Shaping a minibinder against a terminase ATPase domain

A surface that combines hydrophobic side chains, an exposed strand edge and scattered charges asks several things of a binder at once: cover the nonpolar patches, pair with the backbone, and compensate the polar groups that lose their water. Here that surface belonged to a terminase large subunit-like ATPase domain-containing protein. All structures and outcomes below came from computation, and none was checked by experiment.

Target sequence: MTSVKIPDMYEQLLDIPEKYKDDAYKYCVMVLSGTYVACEDTVNACIRHLKDIQRITSDDTFPYVYKPKRANKVIKFMEMLPDTKGKVHKLGLFQRFIVSMVRGWFNENDYLRFRKAYITMARKNGKICLNNQKWLFVIGENR

Starting binder sequence: MSLQEQFQLAAKEANKLFNAGSDWDEKYEKKIYKKFKKLVKEANKQFGDDDDAEVAAVFLEADDGSIVIVRKN

Here is the predicted structure of the unmutated complex.
């Protein structure tokens, strides 16, 4: 299906190996096409992700690798945890992109590229929410 | 120990699992999953129905010091 249009200025960013065209990639396409309305920070994060993937093979001084299978393990683990009513839910593309950034990028020594992660949640009434607790292990000890 | 502290400890253990690379211990994974599942059920009893709270922003610092920001509009 080729119905999603990418502005010409971003088209070359989509030229990456098929093994990296995961859900994080799909999120990037939805943002860069304008299908998802996103702020400049998020647009820039998507651009950076795609450019970095291209650098894995085009720049032998680039010391990072992207491992989508490692991120997918974390995503599947999160999707097994129940909500307040005992139901399980799949993560949306936005959440999948975040987990992929945090847990999918590694340095030369097979440590996480992103050493520190700080996450904010939209809260109701000051209560500790279930989604906040699920995200603790995604970002906890990224040092 | 508070429930939040128990989640933080479980998160630390899960991070060891997810950072283990190809030497993944499947029995250890199942143990950590059961621990998290129990804690989630206990949190549901104590704090109830804020399931619709969502990630608003993530600030990431790479090991080279650069910052990545991802925000939900």
């Amino acid at each position: 299906m080729t119905s999603v249009k990418i502005p010409d200025m971003y088209e070359q960013l989509l030229d990456i190996p098929e093994k990296y065209k995961d859900d994080a990639y799909k999120y990037c396409v939805m943002v860069l096409s304008g299908t998802y309305v996103a702020c400049e920070d998020t647009v820039n994060a998507c651009i950076r992700h795609l450019k970095d993937i291209q650098r894995i093979t085009s720049d032998d001084t680039f010391p990072y690798v992207y491992k989508p299978k490692r991120a997918n393990k974390v995503i599947k683990f999160m999707e097994m945890l129940p909500d307040t009513k005992g139901k399980v839910h799949k993560l949306g593309l936005f959440q999948r992109f975040i987990v992929s950034m945090v847990r999918g990028w590694f340095n030369e020594n097979d440590y996480l590229r992103f050493r520190k992660a700080y996450i904010t949640m939209a809260r109701k009434n000051g209560k500790i929410c279930l989604n906040n607790q699920k995200w603790l292990f995604v970002i906890g000890e990224n040092r | 120990m508070s429930l939040q502290e128990q989640f933080q400890l479980a998160a630390k253990e899960a991070n060891k699992l997810f950072n283990a690379g190809s030497d993944w211990d499947e029995k250890y994974e199942k143990k950590i999953y059961k621990k998290f599942k129990k804690l989630v059920k206990e949190a549901n009893k104590q704090f109830g129905d804020d399931d619709d709270a969502e990630v608003a922003a993530v600030f990431l610092e790479a090991d080279d010091g650069s910052i990545v920001i991802v925000r939900k509009n």

The 73-residue binder had two helices, then a long loop and two strands. Each step made substitutions in the incumbent, the best binder so far, and was judged against it.

Step 1 made A11->G in the first helix, where alanine rested against target L136 and F137. The substitution had essentially no effect on predicted binding, and the incumbent stayed. Glycine only grazed target F137, suggesting that the methyl group contributed little.

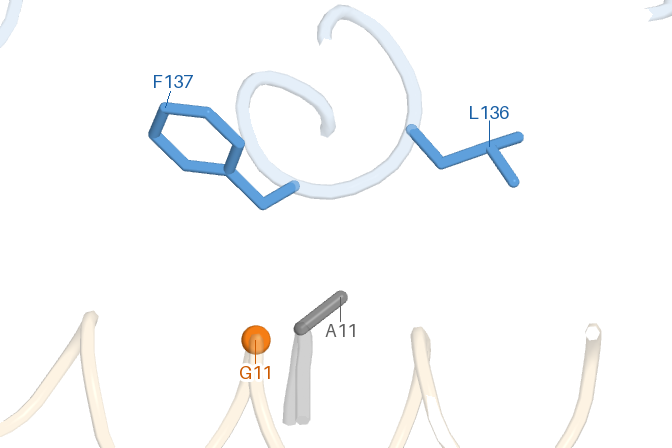
A11->G near target L136 and F137, with the old side chain in gray, the new in orange and target residues in blue. Dashes in these pictures mark polar contacts in a single prediction; a bond that most other predictions lack is treated as absent in the text.

Step 2 combined A57->V and R71->L. In the first strand, A57 paired its backbone with target T120; in the second, R71 touched target C39, hydrogen-bonded to T42 and formed a salt bridge with D41. With both applied, binding was predicted to be reduced, and they were dropped. The variant could not be placed reliably, so contacts cannot explain the loss.

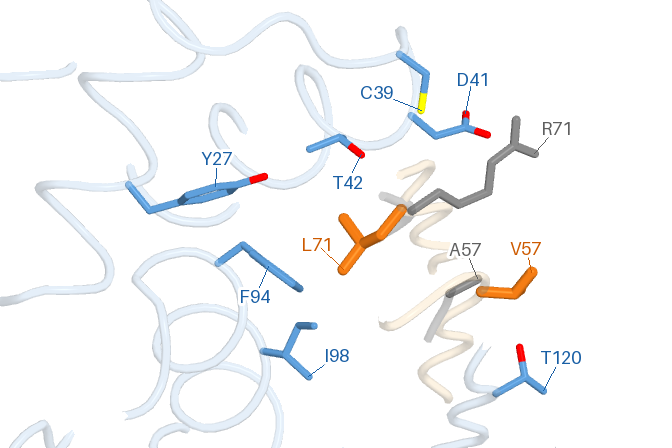
R71->L and A57->V, with target residues including C39, D41, T42 and T120.

Step 3 tried E61->V and V70->Y, one in each strand. E61 made backbone hydrogen bonds with target R115 and K116 and a salt bridge with the latter, while V70 lay against target F94 and F97. As a result of the pair, computed affinity was lost, and the incumbent stood. No dependable bound structure emerged to show why.

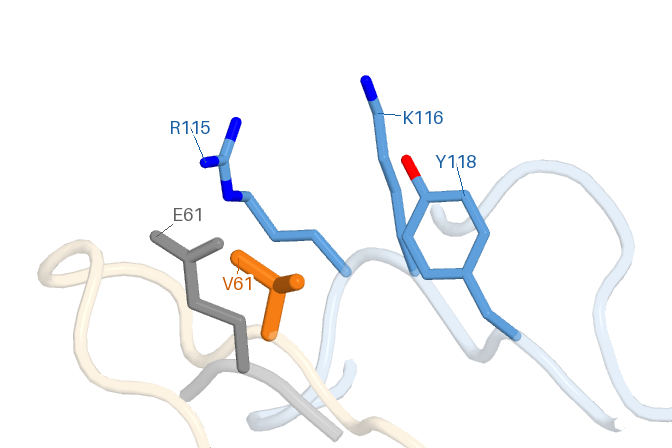
E61->V with target R115, K116 and Y118.

Step 4 paired F59->K with V70->I. F59, in the first strand, met target Y118 through both backbone bonding and packing, and V70 touched target F94 and F97. These substitutions made the design bind better in the model, and both were carried forward. K59 preserved both interactions with target Y118, while I70 additionally reached target I98 and M101. The extra carbon plausibly filled hydrophobic space, although neither substitution was tested alone.

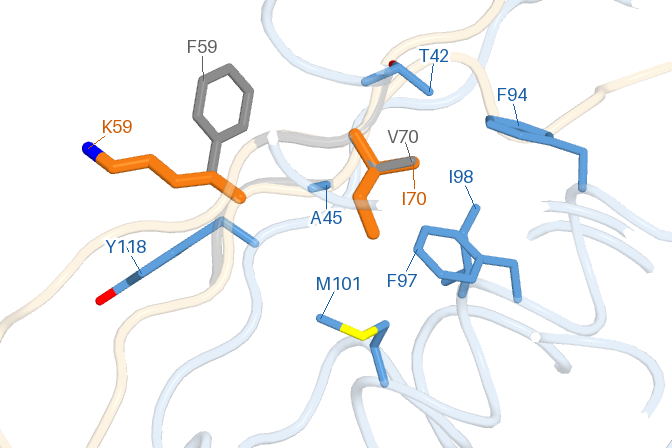
V70->I and F59->K, with target residues including F94, F97, I98, M101 and Y118.

Step 5 made F36->L in the second helix and L60->F in the first strand. F36 contacted target L81 and F137; L60 sat among target M101, V102, F114 and A117. When these went in, predicted affinity fell, and neither was kept. L36 exchanged target F137 for F77. F60 had the same neighbors as before, but binder I70 lost target M101. Either underfilling at 36 or crowding at 60 could have been responsible.

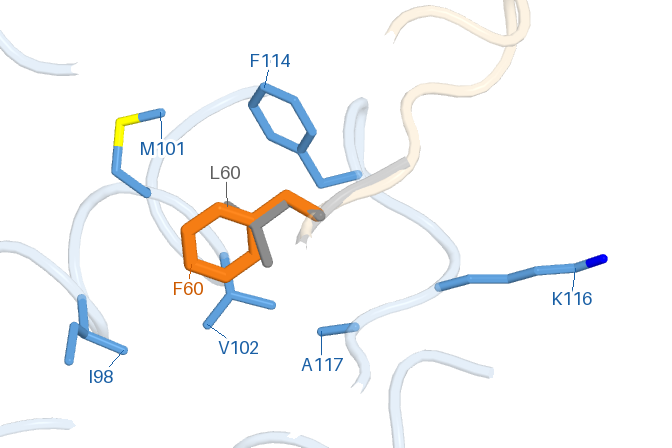
L60->F, with target residues including M101, V102, F114 and A117.

Step 6 tested D49->E in the long loop, where aspartate only brushed target T84. The computed outcome was no appreciable change, leaving the incumbent in place. Glutamate lightly touched target T84 and I128, so lengthening this peripheral acid apparently offered little.

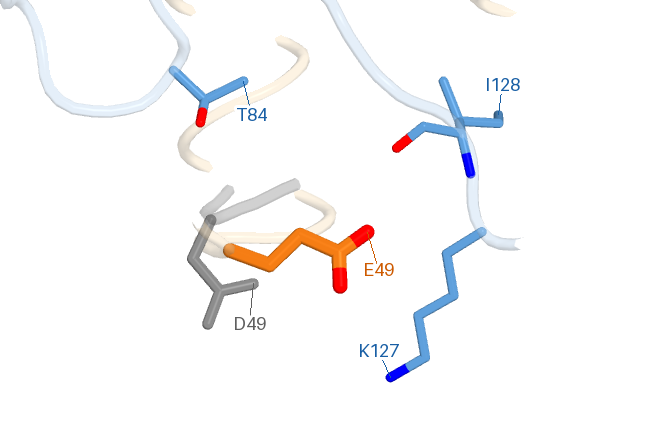
D49->E with target T84, K127 and I128.

Step 7 put E54->Y and V55->F into the same loop. E54 paired its backbone with target A122, and V55 nestled against target I119, M121 and W135. Once introduced, they impaired predicted binding and were set aside. Y54 lost the backbone bond, and binder A53 lost its bond to target N131, although F55 added target I98. The two rings may have displaced a closely fitted backbone.

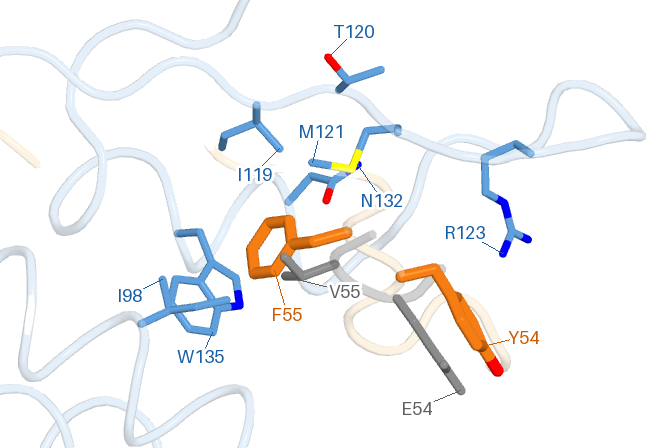
V55->F and E54->Y, with target residues including I98, I119, M121 and W135.

Step 8 made S22->D in the loop between the helices, where serine scarcely reached target R70. With it applied, modelled binding was enhanced, giving a new incumbent. Aspartate formed a salt bridge with that arginine, and binder L17 and W24 settled against target F77. Pairing opposite charges probably helped, perhaps also by seating the nearby hydrophobic residues.

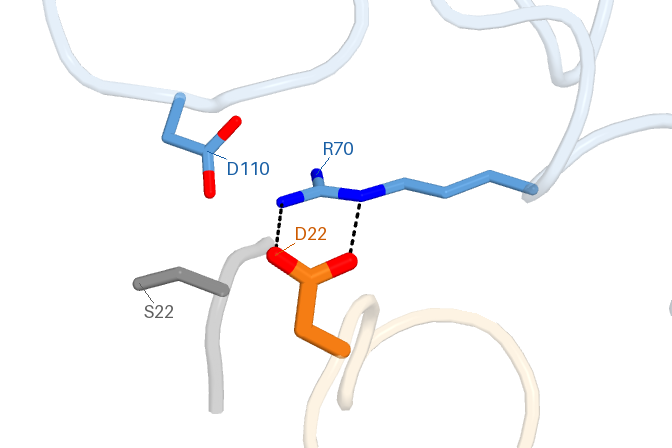
S22->D with target R70 and D110.

Step 9 combined N19->I and R71->M. N19, in the first helix, hydrogen-bonded to target R103, and R71 engaged target C39, D41 and T42. Much predicted affinity was lost as a result, and the pair was discarded. I19 found no stable partner, while M71 kept target C39 and T42 but could not form the salt bridge. Binder L17 and W24 also left target F77. Leaving target D41 unpaired was one plausible cost, but it was not isolated.

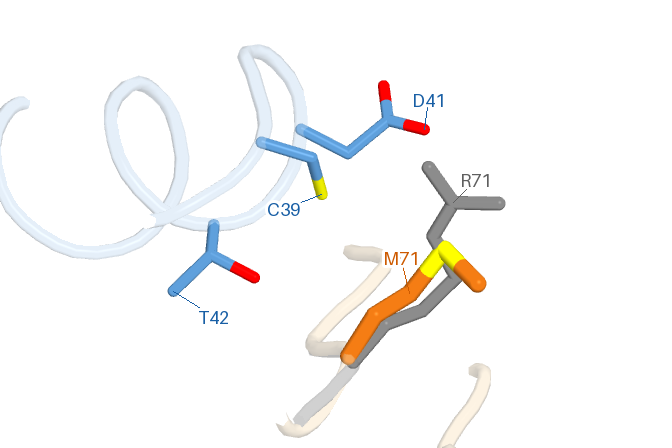
R71->M with target C39, D41 and T42.

Step 10 tried F18->D in the first helix and K72->F near the C terminus. F18 lay across target V74, F77, R103 and F137, and K72 touched target F94. The pair made the design bind far worse in the model and was rejected. F72 retained its neighbor, but D18 only skimmed target R70 and K73, and other first-helix contacts disappeared. A charge may have been poorly accommodated on this largely nonpolar patch.

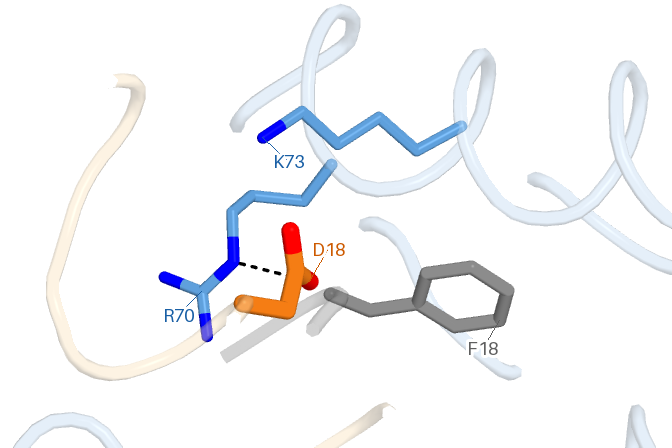
F18->D with target R70 and K73, the old binder laid onto the new pose.

Step 11 made F18->R and D51->S. F18 covered the patch just described, and D51, in the long loop, leaned on target K124. When both went in, computed affinity fell steeply, so the incumbent remained. Each new residue made only glancing contacts, and binder A10, L17 and N19 lost contacts with the target. Charge at position 18 was again a suspect, though the loop substitution could have contributed.

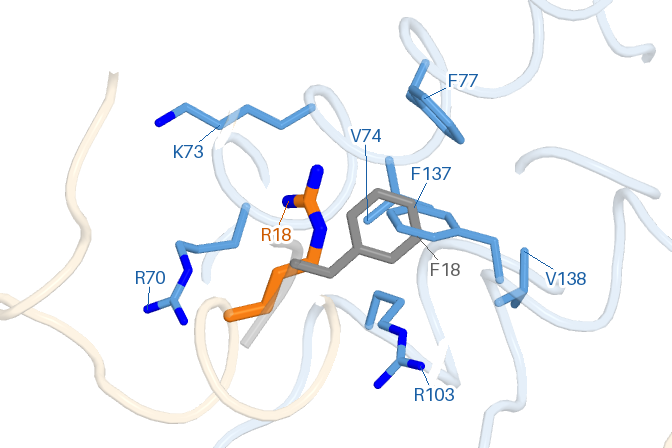
F18->R, with target residues including V74, F77, R103 and F137.

Step 12 paired E54->M with D64->V. E54 was backbone-bonded to target A122, and D64, between the strands, lightly touched target Y64. The predicted outcome was a large loss, and neither substitution survived. Without a trustworthy model of the complex, the cause remained unclear.

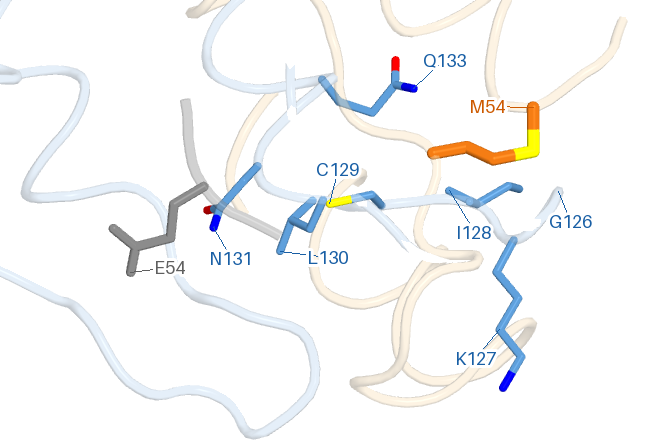
E54->M, the variant laid onto the earlier design's pose, with target residues including K127, I128, C129 and N131.

Step 13 tested F36->W, where phenylalanine now contacted target L81, P82, L130, K134 and F137. Introduced on its own, it improved predicted binding and joined the incumbent. Tryptophan kept those neighbors, added target Q133 and hydrogen-bonded to the backbone of target P82. Its larger ring and NH donor probably suited a hydrophobic site bordered by a carbonyl. The gain came even though binder D22 lost its salt bridge.

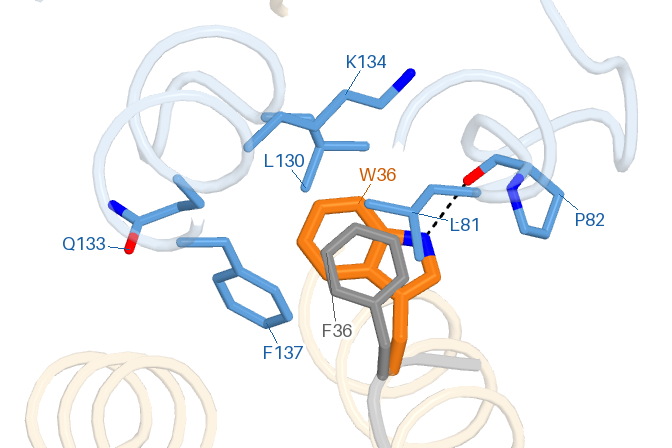
F36->W with target L81, P82, L130, Q133, K134 and F137.

Step 14 combined N19->H and D64->E. N19 still hydrogen-bonded to target R103, and D64 just reached target Y64. With these applied, expected binding was greatly reduced, and both were dropped. H19 gave up that bond and merely grazed target R143, while E64 gained a hydrogen bond to target Y64. These modest changes did not readily explain so large a loss.

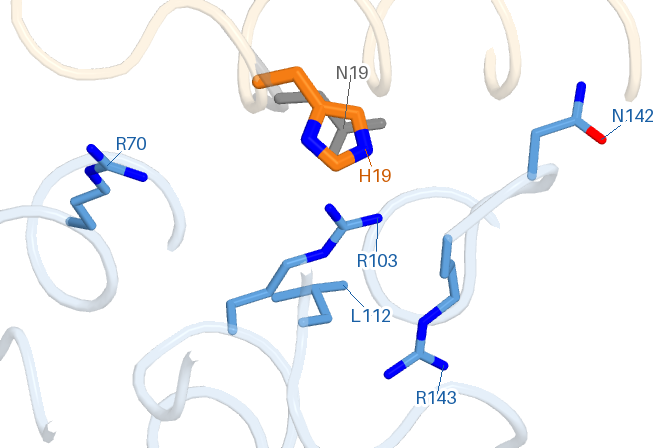
N19->H, with target residues including R103 and R143.

Step 15 made Q4->E in the first helix and N44->K in the second. Q4 hydrogen-bonded to target Q133, and N44 rested on target T84. As a result, predicted affinity was gained, and both were retained. E4 lost its bond and barely reached target I128, whereas K44 added a hydrogen bond to the backbone of target T84. Binder N15 and D49 also gained hydrogen bonds, and the salt bridge from D22 returned. Those polar contacts may explain the gain, but the credit belonged to the pair.

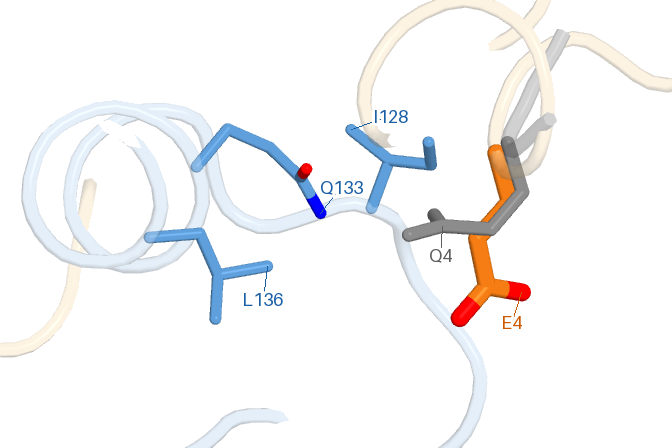
Q4->E with target I128, Q133 and L136.

Step 16 tried E4->K and F18->G. E4 brushed target I128, and F18 covered target V74, F77 and R103. Together they left the design binding about the same in the model, and the incumbent stayed. Both new residues made only faint contact. Binder Y33 lost target F77 and L81, while binder E26 gained a salt bridge to target K73 and binder I32 reached target F137. Such rearrangement may have compensated. The ring was apparently dispensable here, so the earlier losses may have reflected added charge or the accompanying substitutions.

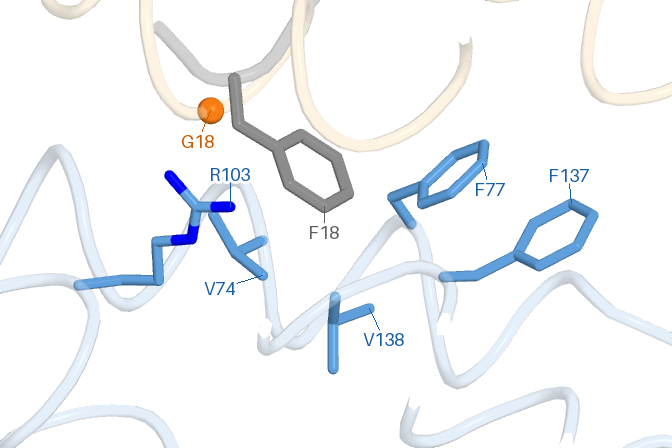
F18->G, with target residues including V74, F77 and R103.

Step 17 tested N19->E, replacing the asparagine bonded to target R103. The computed outcome was no real change, and it was not adopted. Glutamate made no lasting target contact, suggesting that this hydrogen bond was expendable and that its loss alone was unlikely to explain steps 9 and 14.

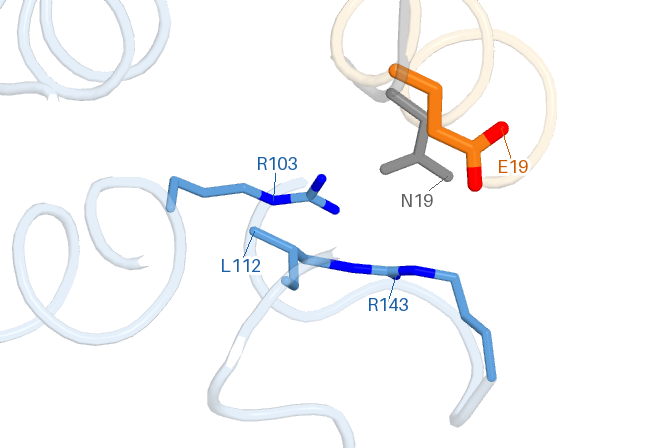
N19->E with target R103, L112 and R143.

The best design overall was the incumbent from step 15, carrying Q4->E, S22->D, F36->W, N44->K, F59->K and V70->I. It was predicted to bind far better than the start, with a confidently modelled interface.

Final binder sequence: MSLEEQFQLAAKEANKLFNAGDDWDEKYEKKIYKKWKKLVKEAKKQFGDDDDAEVAAVKLEADDGSIVIIRKN

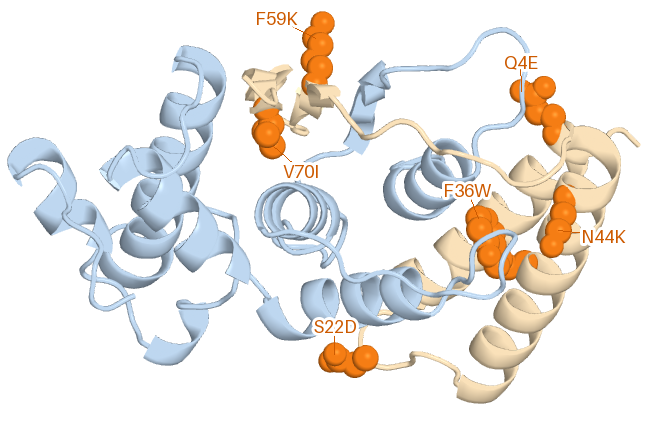
The final complex, with the target in pale blue, the binder in pale orange and side chains that differ from the start as orange spheres.

The predictions favored a binder whose backbone, from positions 54 to 63, paired along target R113 to A122, supported by aliphatic side chains at binder positions 55, 58, 60 and 70. The clearest individual preferences were tryptophan at 36, combining packing with a hydrogen bond to target P82, and aspartate at 22, facing target R70. Isoleucine at 70 with lysine at 59, and lysine at 44 with glutamate at 4, were favored as pairs. Binder positions 11, 19 and 49 each tolerated a substitution.

What to avoid was less certain, because every predicted loss involved two substitutions. With that caution, the predictions argued against aromatic bulk at binder positions 54, 55, 60 and 70, a smaller side chain at 36, either charge at 18, and replacing the arginine at 71 that paired with target D41. They also favored leaving binder E54 and D64 as they were.